The target is a Fur family transcriptional regulator from Bacilli.

Target sequence: MTTFDDALNHLREENIRITPQRIAILEFLANAKTHPTAEDIYRAIAVKFPGMSVATVYNNLRLFTEIGFVKEMNYGDASSRFDFHTDPHYHAICKQCGKIADFHYPGLEDVEMAAQQLTGYTISSHRLEVYGVCPDCQKGGNN

Starting nanobody, numbered sequentially: QVQLQESGGGLVQAGGSLRLSCAASGNTSGIYSYGWYRQAPGKEREFVAAIYALDFTSYADSVKGRFTISRDNAKNTVYLQMNSLKPEDTAVYYCASGFDTYWGQGTQVTVSS

Predicted structure:
Amino acid sequence: MTTFDDALNHLREENIRITPQRIAILEFLANAKTHPTAEDIYRAIAVKFPGMSVATVYNNLRLFTEIGFVKEMNYGDASSRFDFHTDPHYHAICKQCGKIADFHYPGLEDVEMAAQQLTGYTISSHRLEVYGVCPDCQKGGNN
Amino acid sequence: QVQLQESGGGLVQAGGSLRLSCAASGNTSGIYSYGWYRQAPGKEREFVAAIYALDFTSYADSVKGRFTISRDNAKNTVYLQMNSLKPEDTAVYYCASGFDTYWGQGTQVTVSS
Repeated sequence: MTTFDDALNHLREENIRITPQRIAILEFLANAKTHPTAEDIYRAIAVKFPGMSVATVYNNLRLFTEIGFVKEMNYGDASSRFDFHTDPHYHAICKQCGKIADFHYPGLEDVEMAAQQLTGYTISSHRLEVYGVCPDCQKGGNN
Repeated sequence: QVQLQESGGGLVQAGGSLRLSCAASGNTSGIYSYGWYRQAPGKEREFVAAIYALDFTSYADSVKGRFTISRDNAKNTVYLQMNSLKPEDTAVYYCASGFDTYWGQGTQVTVSS
């Protein structure tokens, strides 16, 4: 089952109407090799939906985030970026050019339990970002 | 990469019908949306119709009620049924996918009066 199919199932389970605009937003996210902003998504689909605003795209992304199958990421002062919340995966961020790479590392599930034990909080989630220099910037700097 | 190949264009009299086909090949996984655009001589390319996942569709106002977009997923082919054709429908018709990342070469439609 694809990430896109899982997203549609989430909408059905929440009794949320499936619309062409929502389909287009979800399909764009499913095929994105980047972590798009609401504006990126709007520019990609707006010609097909006359009268749709960037606010409509953002409101749908907020809805998907509230349901829990999309996540909103903010890296400093830049606009929020969006991605599917499907498999546990983490981000490496190049401090020189801002390039983001995904990686998966399954051994971090215990951090939530450790945090609960150490703080007494009921822990619901975590995220991890690592910062460094991407291969392209290493070639420019290290050679 | 996705390759798109249009066919079905030709010459037709006003009031007639044509069906355009767009065959998709290559790595089409994760690509559900396809669209048709057209460009008449001396004019900018304009949106005609799109089909999305679950076969939701959208149409430009100028073609609503006359054109129907559909697909056959088994053949990886998208169709544009054009009925009640008018001389102003004369254009090169392009198929696009991947949010207008991939384009076919176009097929000429000519509607004579």

All structures and binding effects here come from computation, not measurement.

The first mutant is S33→R in the binder's CDR1, where serine hydrogen-bonds to target E27 through both backbone and side chain. Carrying it, the binder is predicted to bind less well than the parent sequence, meaning the best design so far. No reliable pose emerges. Arginine might seem a natural partner for glutamate, but it may be too long here, or repelled by target K48.

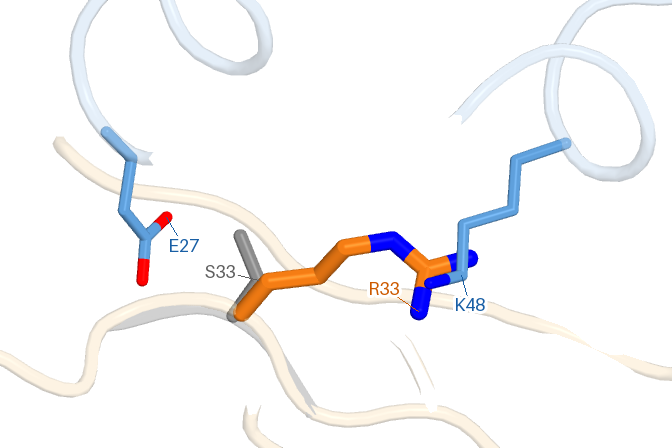
S33→R laid onto the parent's pose near target E27 and K48, with the old side chain gray, the new one orange and target residues blue. Throughout, dashed lines are the polar contacts of just the one model drawn; the text follows the consensus of the predictions, so the two can differ.

In CDR2, Y52→W replaces a tyrosine lying against target P20, I23, A24, K48 and F49. Were the binder to take it on, the predicted result would be a large improvement, so this becomes the parent sequence. Tryptophan keeps A24, K48 and F49, while binder Y37 gains contact with K48 and binder L54 leaves target L8. The broader ring probably fits this largely nonpolar patch better, despite giving up P20 and I23.

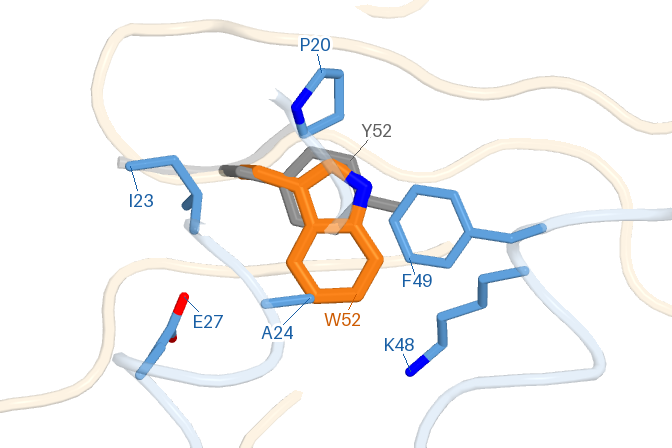
Y52→W beside target P20, I23, A24, K48 and F49.

S33→R comes up again, now alongside W52, replacing the same serine bonded to target E27. Once it is in the sequence, predicted affinity is much lower. Again the model cannot place the binder with confidence, suggesting that arginine is a problem with either ring at 52.

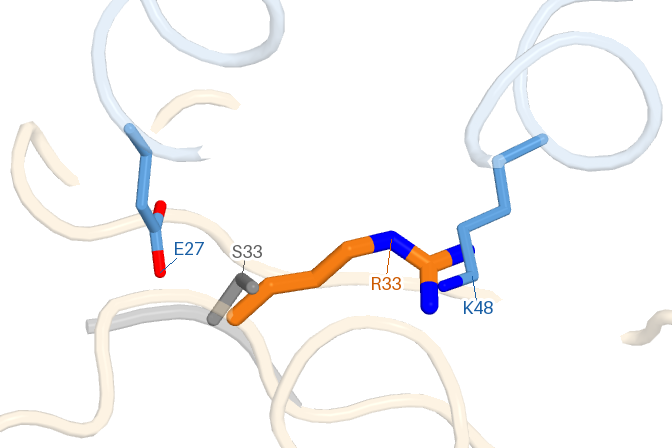
S33→R laid onto the W52 parent's pose, with target E27 and K48.

S33→D puts an acid in place of that hydrogen-bonding serine. This mutant is classed as roughly neutral for predicted affinity and is not kept. Aspartate forms a salt bridge with target K48 but sits close to the like charge of E27, and the two effects may cancel. A backbone hydrogen bond to E27 also passes from binder Y32 to A53.

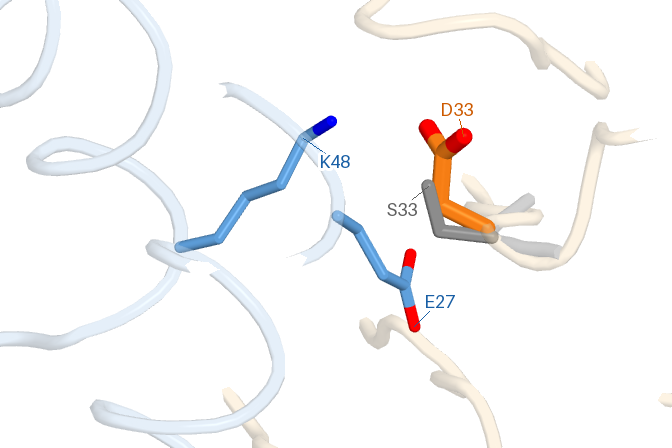
S33→D with target E27 and K48.

The next mutant pairs W52→V with S58→E in CDR2. The tryptophan contacts target A24, K48 and F49, while the serine hydrogen-bonds to the K48 backbone and touches F49. With both replacements, modelled binding is impaired. Valine reaches only I23, and glutamate keeps F49 without the hydrogen bond. Losing either the ring or the bond could be responsible.

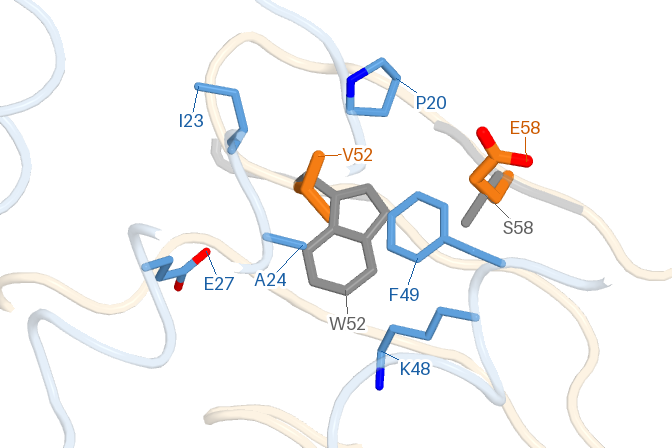
W52→V and S58→E among target I23, A24, K48 and F49.

L54→N changes a CDR2 leucine that only grazes target L8, R12, I18 and I23. Adopting it would bring a large loss of predicted binding. Asparagine still brushes L8 and R12, and so small a change in contacts does not explain the result. Perhaps leucine shelters the nonpolar rim or supports the loop's shape.

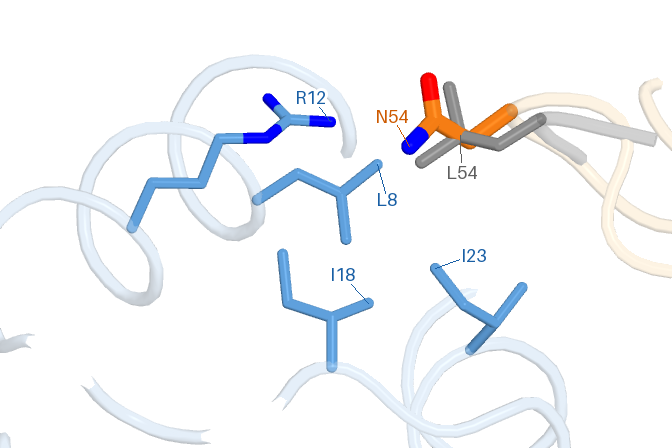
L54→N near target L8, R12, I18 and I23.

F56→I removes a CDR2 ring resting on target I18, P20 and I23. With isoleucine in place, expected affinity is lower. It retains only P20, and although binder W52 picks up P20 and I23, binder S58 loses its bond to the K48 backbone. Being hydrophobic is apparently not enough, and this patch may need phenylalanine's particular shape.

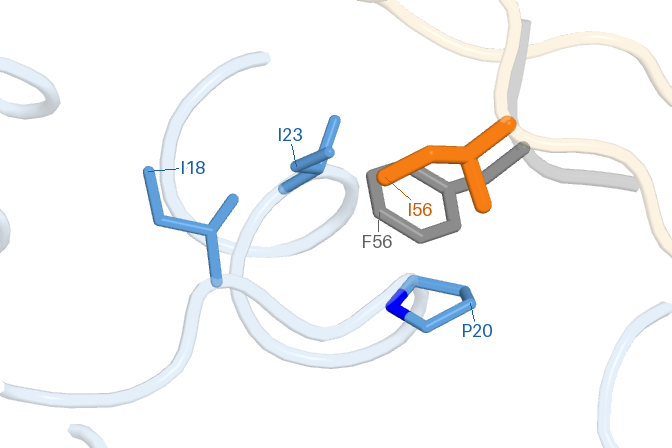
F56→I against target I18, P20 and I23.

S58→I and Y59→V come together, replacing the serine that bonds to the target's K48 backbone and a tyrosine that skims P50. The prediction puts this mutant in the affinity-reducing class. Isoleucine lies against K48 and F49 but has no hydroxyl to offer, and valine makes no lasting contact. Framework contacts from Y37 to target K48 and from F47 to target V47 also go. The missing hydrogen bond is a plausible cause, though Y59→V may contribute.

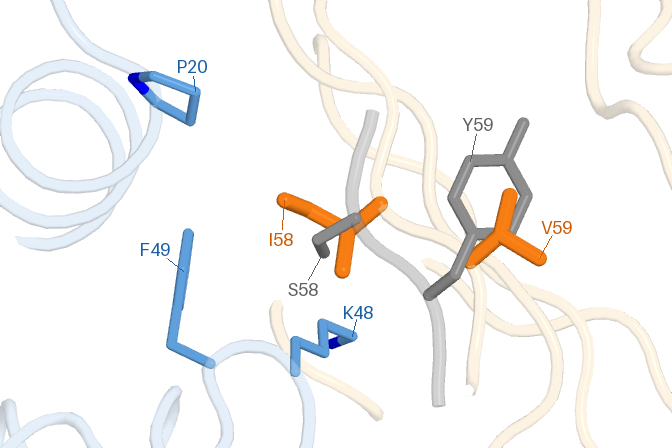
S58→I and Y59→V near target P20, K48 and F49.

S58→T alters the same serine, with its bond to the K48 backbone and its contact with F49. Carrying threonine, the binder improves in predicted binding, and the mutant becomes the parent sequence. Both interactions survive, though binder F56 slips off target I18. Threonine likely works because it keeps the hydroxyl while adding a methyl group that can firm up the fit.

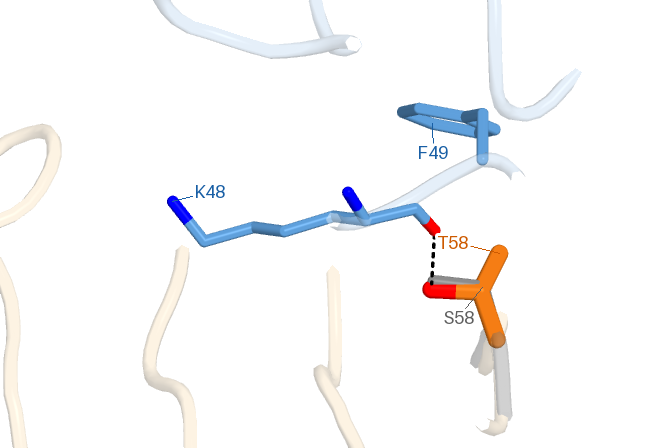
S58→T with target K48 and F49.

S33→G strips away the side chain that hydrogen-bonds to target E27. Were the binder to accept it, the model would expect a loss of binding. Only the backbone bond remains at this position, and binder Y32 loses a hydrogen bond to target T2. The hydroxyl seems to matter, and glycine may also loosen the loop.

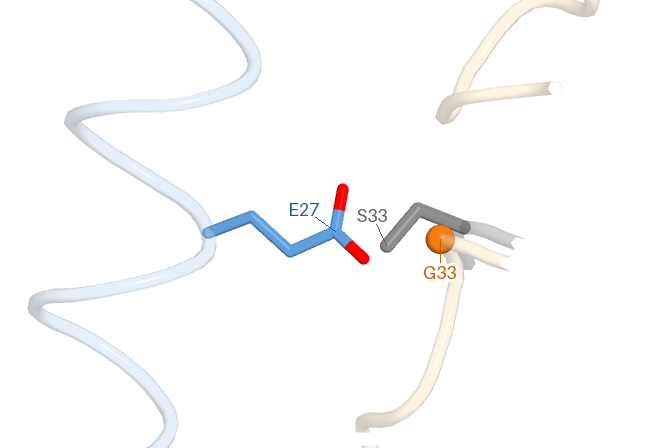
S33→G beside target E27.

F56→W enlarges the ring that, in this parent, contacts target P20 and I23. Once it is in, computed affinity drops. Tryptophan touches the same residues, so the contacts offer no explanation. With isoleucine also faring worse, the site may be particular about size and shape.

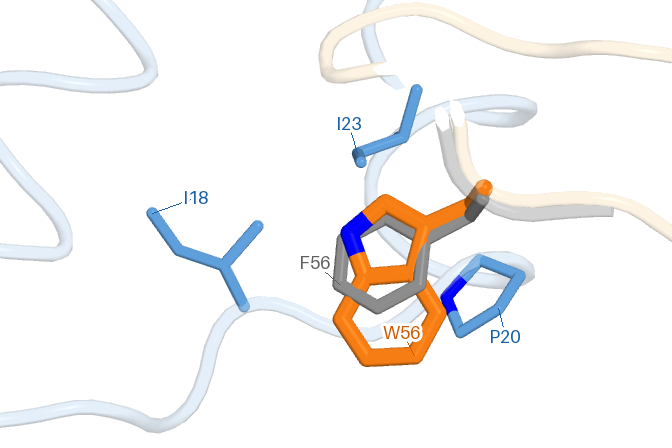
F56→W near target I18, P20 and I23.

Another mutant combines Y32→R in CDR1 with F99→L in CDR3. The tyrosine hydrogen-bonds to target T2, lies against F4 and E27, and bonds to E27 through its backbone; the phenylalanine contacts E27, F28 and I45. The pair is classed as enhancing predicted affinity and becomes the parent sequence. Arginine keeps contact with F4 and E27, and leucine with E27 and F28. Binder S33 loses its backbone bond to E27, and binder Y37 and A50 no longer press against K48. Thinner contacts do not explain a gain. A positive charge near E27 or an easier fit for leucine might, but neither replacement can be credited alone.

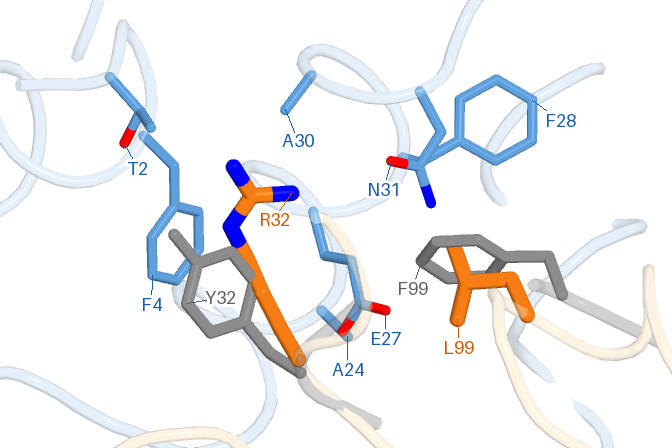
Y32→R and F99→L with target T2, F4, E27 and F28.

G98→F adds a ring in CDR3, where glycine only just reaches target N31. Carrying it, the binder is severely impaired in modelled binding. The ring meets A24, E27, F28 and I45, while binder L99 loses E27. New contacts need not be good ones: the ring may crowd its neighbor, or the loop may need a backbone shape that glycine allows.

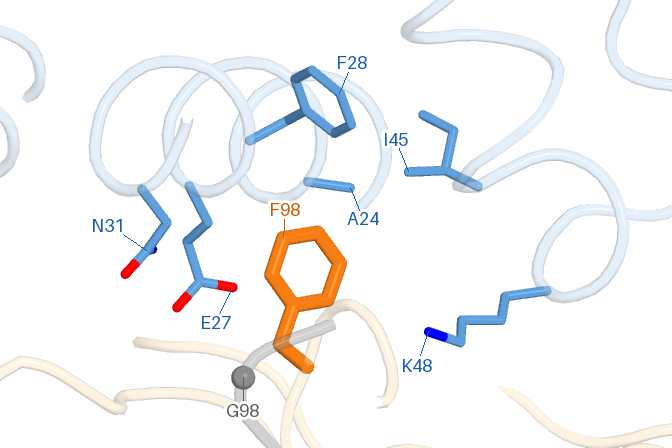
G98→F among target A24, E27, F28 and I45.

L99→D replaces the leucine lying against target E27 and F28. Taking it on would weaken predicted binding. Aspartate leaves both and merely brushes N31, and a new backbone bond from binder G98 to target K48 does not make up for it. An acid is probably a poor match for an aromatic ring and another acid.

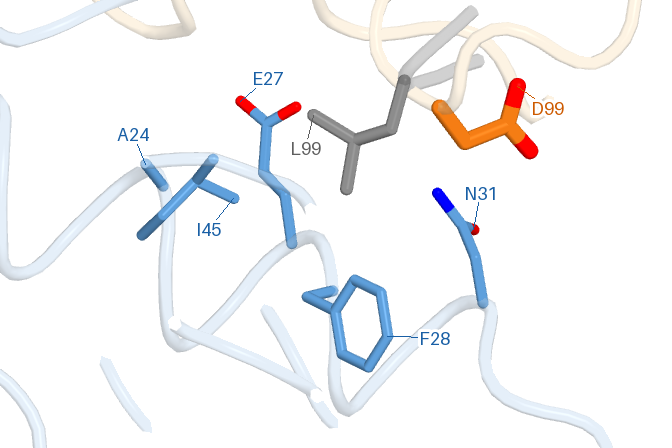
L99→D near target E27, F28 and N31.

F56→Y and T58→F together change the ring now covering target I18, P20 and I23 and the threonine that bonds to the K48 backbone and touches F49. With both in the sequence, expected affinity is far lower. No dependable pose is found. The replacements add a hydroxyl at a nonpolar patch and swap a hydrogen-bonding group for bulk, and either could be the trouble.

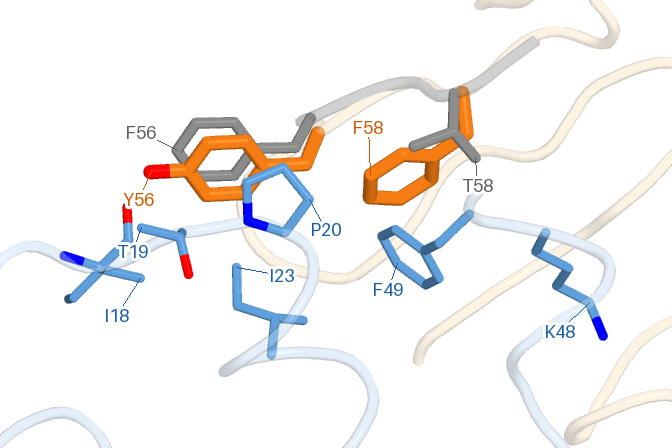
F56→Y and T58→F laid onto the parent's pose, with target I18, P20, I23, K48 and F49.

S33→A removes the hydroxyl that hydrogen-bonds to target E27. This mutant is classed as reducing predicted affinity. Alanine hardly reaches E27, and the loss comes even though binder R32 gains a salt bridge there. Together with glycine, this suggests that position 33 needs a side chain able to make a polar interaction.

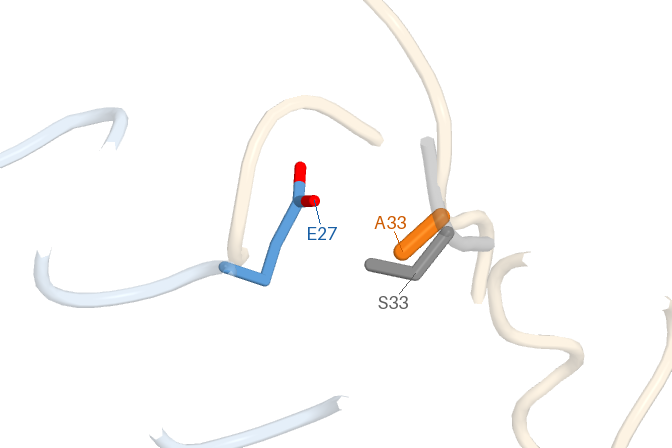
S33→A beside target E27.

S33→E swaps the same E27-bonded serine for a longer acid. Carrying it, the binder is essentially unchanged in predicted binding, so the parent sequence stays. Glutamate forms a salt bridge with target K48 and binder R32 forms one with E27, but serine's bond is gone, as is a hydrogen bond from binder Y37 to K48. As with aspartate, this looks like an even trade.

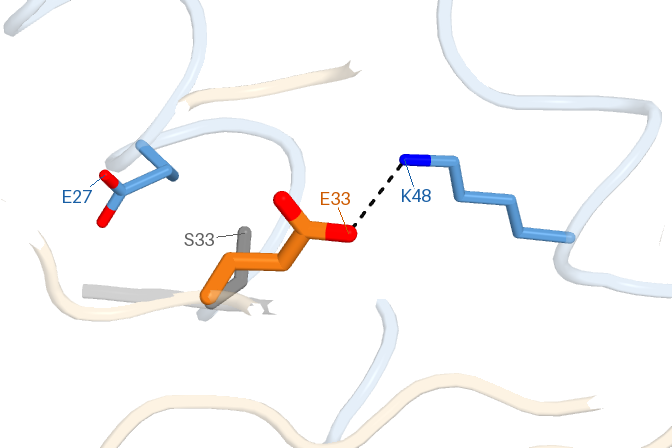
S33→E with target E27 and K48.

The best design overall carries Y32→R, Y52→W, S58→T and F99→L. It is predicted to bind far better than the starting nanobody, with a confidently modelled interface.

Final sequence: QVQLQESGGGLVQAGGSLRLSCAASGNTSGIRSYGWYRQAPGKEREFVAAIWALDFTTYADSVKGRFTISRDNAKNTVYLQMNSLKPEDTAVYYCASGLDTYWGQGTQVTVSS

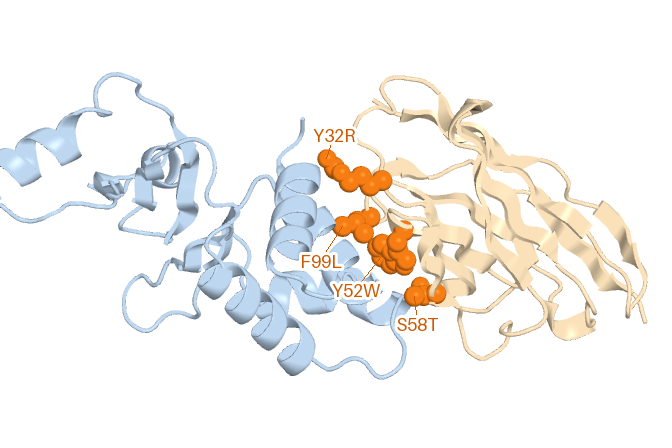
The final complex, with the target pale blue, the binder pale orange and side chains that differ from the start as orange spheres.

The predictions favor a binder that covers this target's nonpolar patches with well-fitted side chains and satisfies its E27 and K48. In CDR2, that means tryptophan at 52 against target A24, K48 and F49, phenylalanine at 56 over I18, P20 and I23, and leucine at 54 despite its light contacts. Position 58 does best with a small hydroxyl-bearing residue, preferably threonine, bonded to the K48 backbone. Binder Y37, F47 and D100 also engage K48, though their importance is untested.

Around target E27, the predictions favor serine at binder position 33, with acids tolerated because they can apparently turn to K48. Arginine at 32, against target F4, and leucine at 99, against F28, are supported as a pair. The replacements to avoid are arginine, glycine or alanine at 33, asparagine at 54, isoleucine or tryptophan at 56, a bulky ring at 98 and an acid at 99.